The binder covers two exposed strand edges on a DUF922 domain-containing protein from Acetobacteraceae, along with the helices beside them. The 65-residue starting minibinder pairs its first strand with one edge and its second with the other, while its helix lies across the sheet between them. All structures and effects described here are computed by a predictive model rather than measured.

Target: MDPEPRVLSPVPAATLRREAGGHDDGPFPHHLGLTVSRVEWRTDITARSRGTSRGPVCAVPAEVRLRLLHAEHTIRLAKEVPAGGCLAREVLAHERRHAELNRRTLRDAAAELRIALRAWANSVEMFAPDVATAAQLMQEDLSRALEPALARLRAAREEGHAAIDTAEEYRRLGRVCPTDQRRLRAALRVQ

Starting binder and first baseline: MPEIEIEVRLRGFAARAAKKLLRYFRERGERVSESDLPELVFRIRARRSPEEEVDSFPGRRRRRR

## Variant 1

With R61Y, the modelled complex seems about as tightly bound. In the binder's tail, arginine has no steady partner, whereas tyrosine rests against target Y170. That aromatic contact apparently adds little, and the baseline stands.

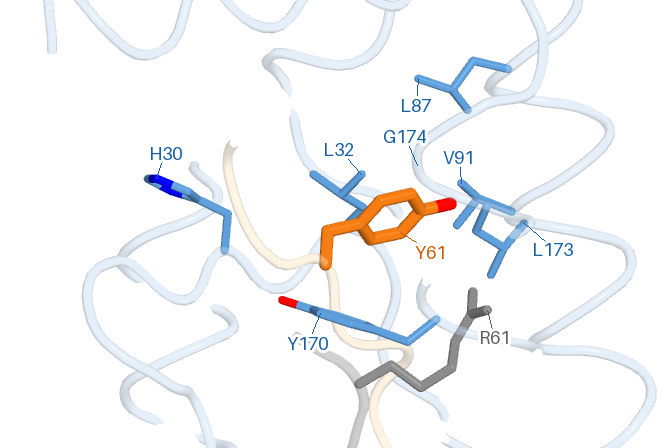
R61Y near target H30, L32 and Y170, with the old side chain overlaid in gray, the new one orange and target residues blue. Throughout, dashed lines are the polar contacts of just the one model drawn; the text follows the consensus of the predictions, so the two can differ.

## Variant 2

With A46S, R48V and R62V, predicted binding holds steady. On the binder's second strand, S46 adds a hydrogen bond to target T43, and V48 retains arginine's backbone pairing and packing with target W41. In the tail, V62 finds a partner in target H30. None is kept.

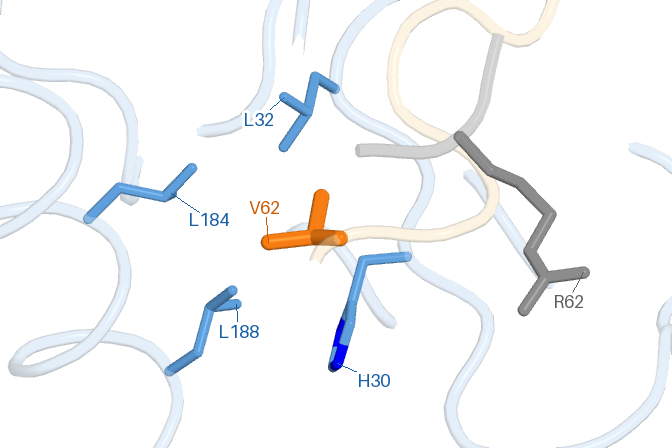
R62V beside target H30 and L32.

## Variant 3

Given L21I, E53D and F57D, the model expects essentially unaltered binding. In the binder's helix, isoleucine covers the same nonpolar patch as leucine, target P56, V57, C58 and F127, while trading target R50 for G51. Third-strand positions 53 and 57 lack steady contacts before and after. The baseline remains.

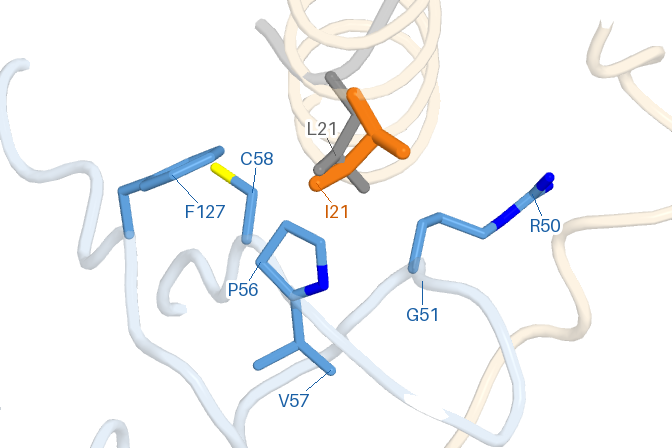
L21I among target P56, V57, C58 and F127.

## Variant 4

The K20P, L21R and R45H variant is predicted to bind worse and is dropped. In the baseline, binder K20 and L21 cover target C58 and F127, while K20 and R45 form salt bridges with target E125 and D44, respectively. The variant cannot be placed reliably, so its contacts are unknown. Proline may disrupt the helix, and arginine at 21 may suit the nonpolar patch poorly.

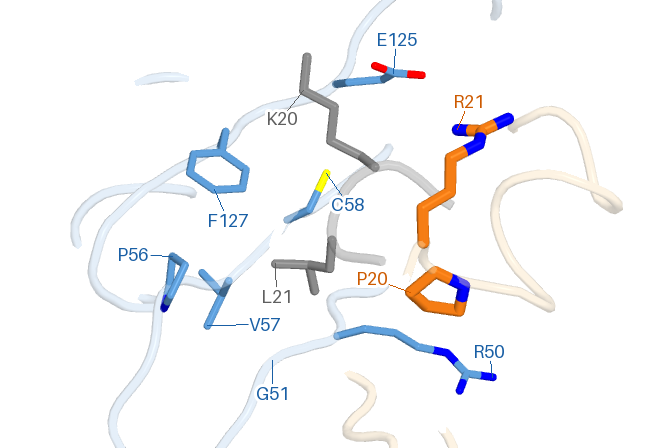
K20P and L21R laid onto the earlier pose, near target C58, E125 and F127.

## Variant 5

The L10V, A14S and V54L variant is expected to keep the baseline's affinity. Ending the binder's first strand, V10 loses target P61 but holds A62 and A121. In the helix, S14 turns a glancing contact with target R50 into a hydrogen bond, and binder position 54 shifts from target R157 to V36. None carries forward.

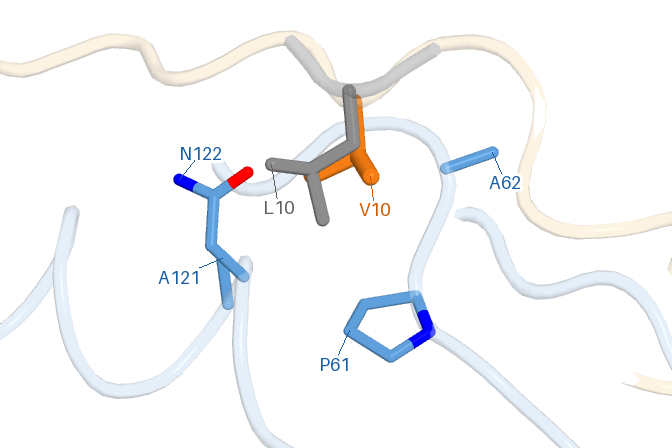
L10V beside target P61, A62 and A121.

## Variant 6

In the E7V variant, the predicted interaction is strengthened. On the binder's first strand, glutamate forms a salt bridge with target R65 but sits near the like charge of target E63. Valine packs against both. Relief of that repulsion, with valine's preference for strands, plausibly outweighs the lost bridge. This becomes the baseline.

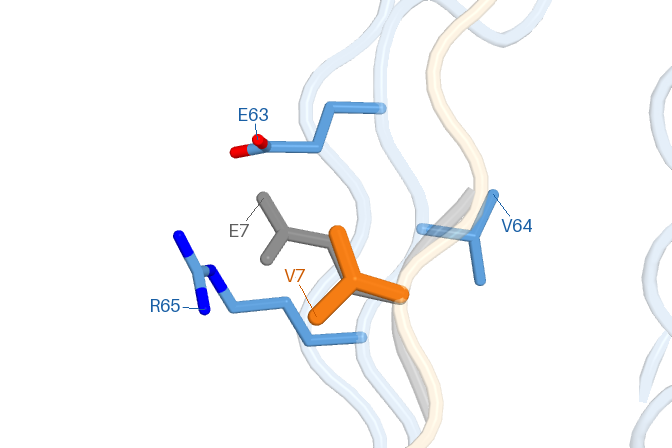
E7V beside target E63, V64 and R65.

## Variant 7

With L10F, Y24F and I44V, the modelled complex seems more loosely bound. Binder F10 packs against target N122 instead of P61, A62 and A121, suggesting it is too bulky for leucine's place. On the second strand, the shorter V44 loses packing with target I45 and M138. Helix residue F24 keeps target P56 and F127. Either packing loss could be responsible, and the baseline stands.

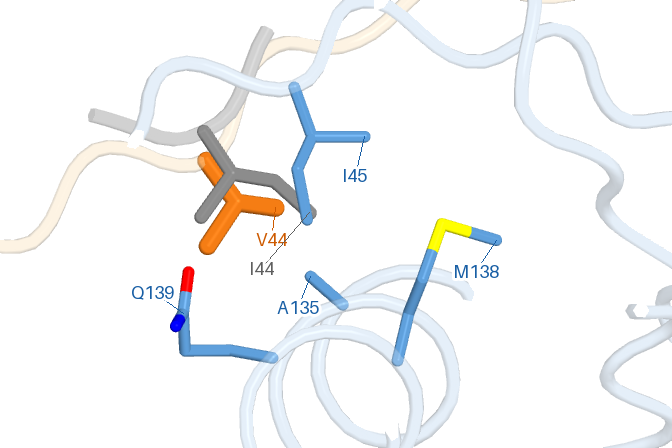
I44V among target I45, A135, M138 and Q139.

## Variant 8

With R62V alone, computed binding holds steady. Arginine only brushes target G26 and P27, whereas valine settles against target A20 and G21. Its partner was different in variant 2, suggesting a tail with no fixed seat. The mutation is not kept.

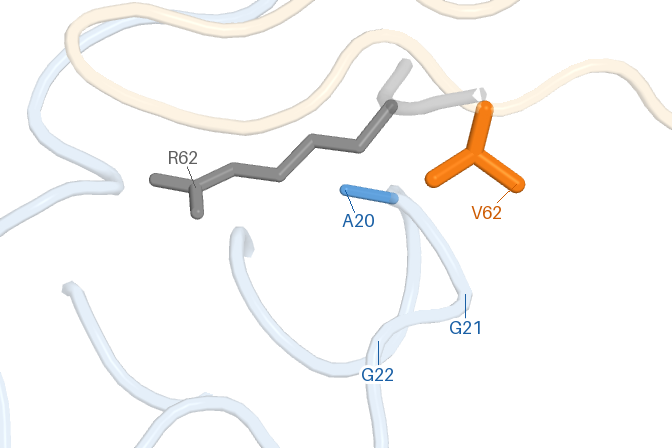
R62V beside target A20, G21 and G22.

## Variant 9

Given A46S alone, the model expects much the same binding. Serine preserves alanine's backbone pairing with target T43 and contact with Q139, and its hydroxyl again bonds to T43. That bond may merely repay the cost of shedding water. The baseline is unchanged.

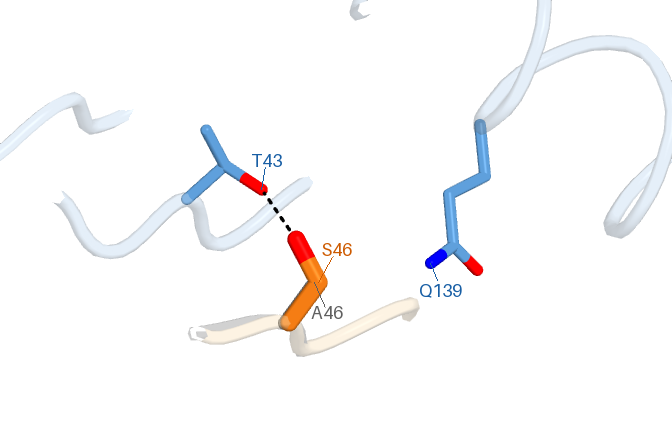
A46S beside target T43 and Q139.

## Variant 10

The I6E, P50W and R61H variant is predicted to bind about as well. On the binder's first strand, E6 gives up packing with target L66, A110 and L113 for salt bridges to R114 and R118. In a binder loop, W50 pairs with target V39, which proline only grazes, and packs against target W41, L153 and R154. Binder position 61 stays unengaged. Gains may offset losses, and none is adopted.

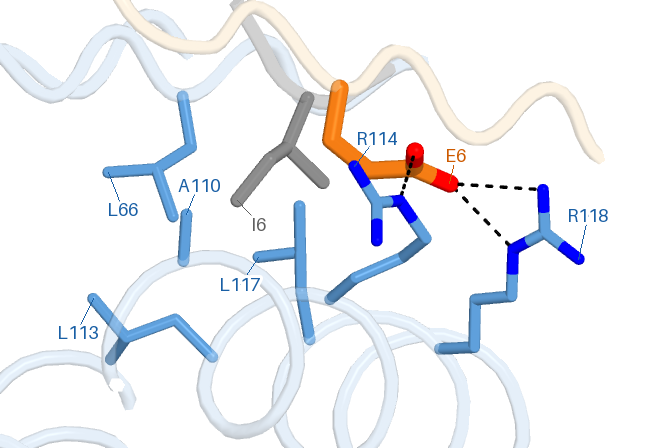
I6E among target L66, L113, R114 and R118.

## Variant 11

The F13H, K20R and R48V variant is expected to gain affinity. In the binder's helix, H13 loses phenylalanine's packing with target R48 and V60. R20 keeps lysine's contacts, including the salt bridge to target E125, and adds packing against that residue. Binder V48 still holds target W41, and binder F57 newly meets target V91. These contacts do not clearly explain the gain. All three mutations enter the baseline.

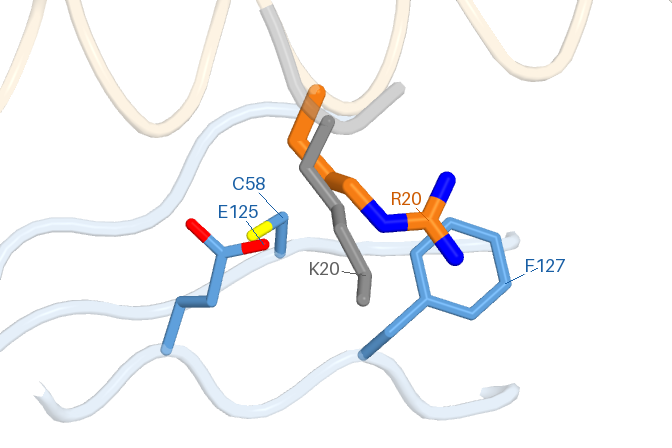
K20R beside target C58, E125 and F127.

## Variant 12

In the H13S, P38H and L40Y variant, the modelled interaction is strengthened. Where histidine only skims the surface, binder S13 nestles against target R48, V60 and A62 and bonds to the backbone of P61, perhaps because it is small enough to approach. On the second strand, H38 adds contacts with target R50 and T52, and the larger Y40 reaches target V131. No mutation can be credited alone, and all three carry forward.

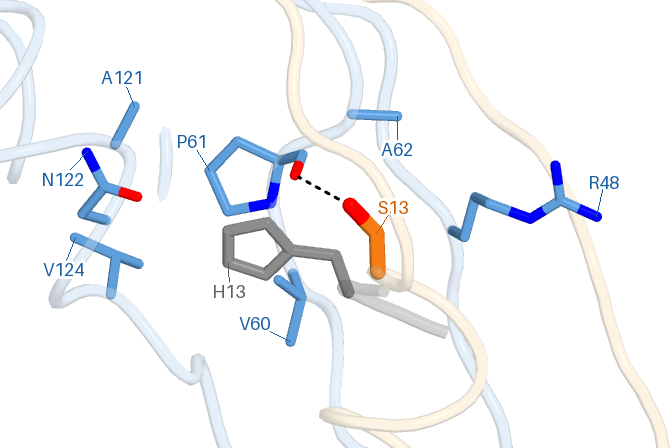
H13S among target R48, V60, P61 and A62.

## Variant 13

With D55S, the predicted complex seems just as tightly bound. In the current baseline the binder's third strand lies along the target, with D55 pairing with target T35, touching H98 and hydrogen bonding to H161. Serine preserves these links, though not the packing against H161, so the charge appears dispensable. D55 stays.

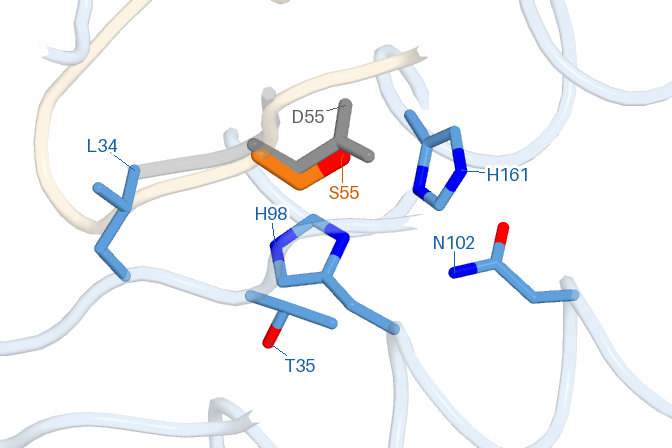
D55S beside target T35, H98 and H161.

## Variant 14

With F57H, predicted binding holds steady. Binder F57 makes backbone hydrogen bonds with target L32, G33 and E95 and packs among L32, H94, Y170 and L173. The more polar histidine rests only on target H31. The contacts do not explain why so much can be lost without cost. The baseline keeps F57.

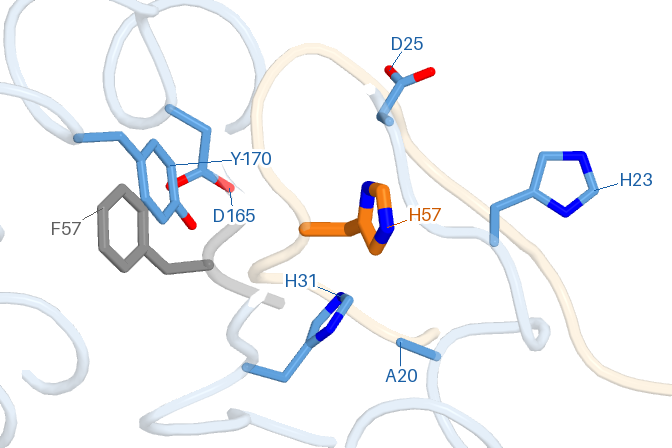
F57H near target H31 and Y170, with the old binder overlaid.

## Variant 15

Given P2F, V8I and E53D, the model expects unaltered binding. Near the binder's start, F2 extends proline's contact with target P3 to M1, D2 and H70. The conservative changes keep their partners: binder I8 lies against target L117 and R118, and binder D53 retains the salt bridge to target R157. None is retained.

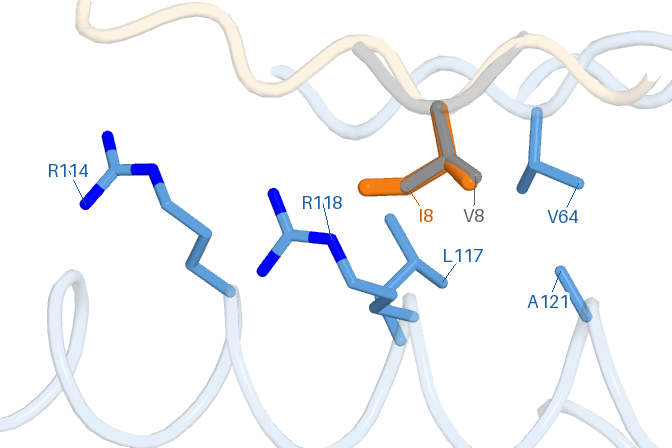
V8I beside target V64, L117 and R118.

## Variant 16

The P2Y, L37V and A46S variant is predicted to bind far worse and is discarded. The mutated residues keep their partners: Y2 with target P3, V37 with target R50, and S46 with target T43 and Q139. Elsewhere, target R50 loses its salt bridge to binder E34 and hydrogen bond to binder H38, and binder L21 leaves target F127. The branched valine may distort the loop before the second strand, though it is never tested alone.

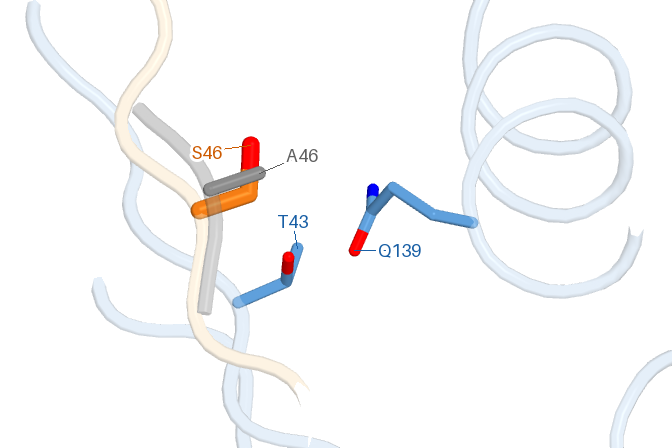
A46S with target T43 and Q139.

## Variant 17

The P2Y, P50T and R61H variant is expected to match the baseline's affinity. Binder Y2 stays on target P3, T50 moves from target R38 to hydrogen bond with V39 and touch W41, and H61 replaces faint contacts with packing on target E158 and H161. Tolerance of P2Y here adds to the suspicion on L37V. The baseline stands.

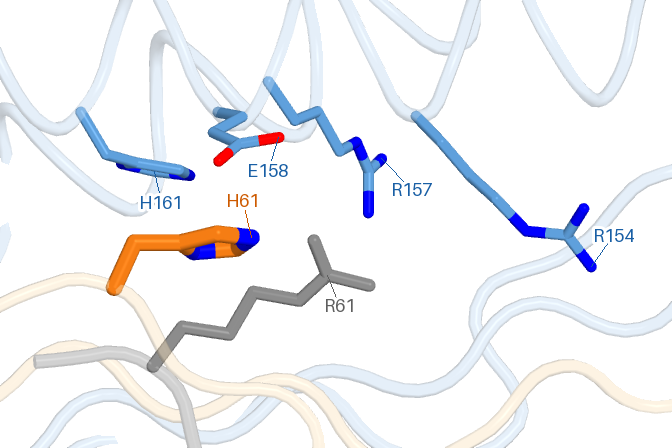
R61H near target E158 and H161.

## Variant 18

In the L10A, P50T and S56L variant, the computed interaction is weakened. Binder A10 loses target P61, and nearby S13 loses its hold on target R48, P61 and A62. Binder T50 makes only faint contacts, while L56 adds target A20 and H31 to L34. Leucine at 10 may brace the junction of strand and helix, though its effect is not isolated. The variant is dropped.

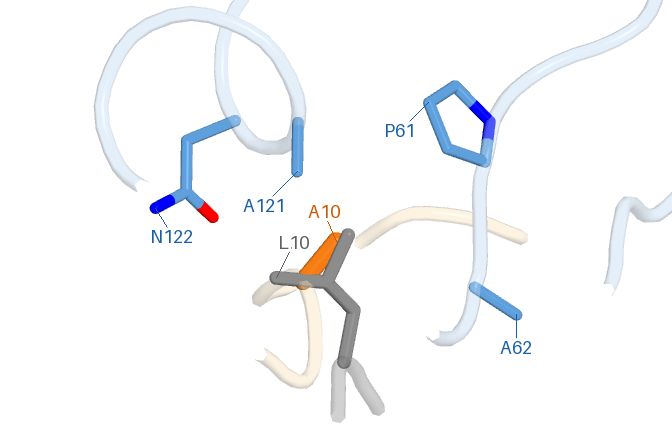
L10A beside target P61, A62 and A121.

## The resulting design

The best design is variant 12, which differs from the start by E7V, F13S, K20R, P38H, L40Y and R48V. It is predicted to bind far better than the start, with a confidently modelled interface.

Final binder: MPEIEIVVRLRGSAARAAKRLLRYFRERGERVSESDLHEYVFRIRARVSPEEEVDSFPGRRRRRR

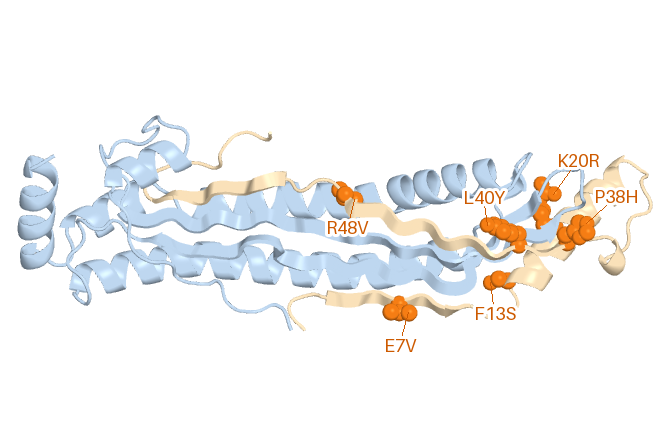
The whole final complex, with the target pale blue, the binder pale orange and side chains that differ from the start as orange spheres.

The predictions favor a binder whose backbone pairs with target A62 to L68 on one edge and W41 to G51 on the other. Nonpolar side chains at binder positions 4, 6, 8, 10, 42 and 44 meet the neighboring target helices, although glutamate at 6 is tolerated alongside other changes. Position 10 appears to want a medium aliphatic residue, and position 7 prefers valine to an acid beside target E63, the only gain traced to a single mutation.

In the binder's helix, the favored combination has a small polar residue at 13, arginine at 20 near target E125, and an aliphatic residue at 21. Histidine at 38, tyrosine at 40 and valine at 48 accompany them on the second strand. Changes confined to the third strand or tail make little predicted difference.

On the evidence of combined mutations, the predictions disfavor proline at 20 with a charge at 21, very large or very small residues at 10, a shorter side chain at 44, and changes that loosen the binder's loop around target R50.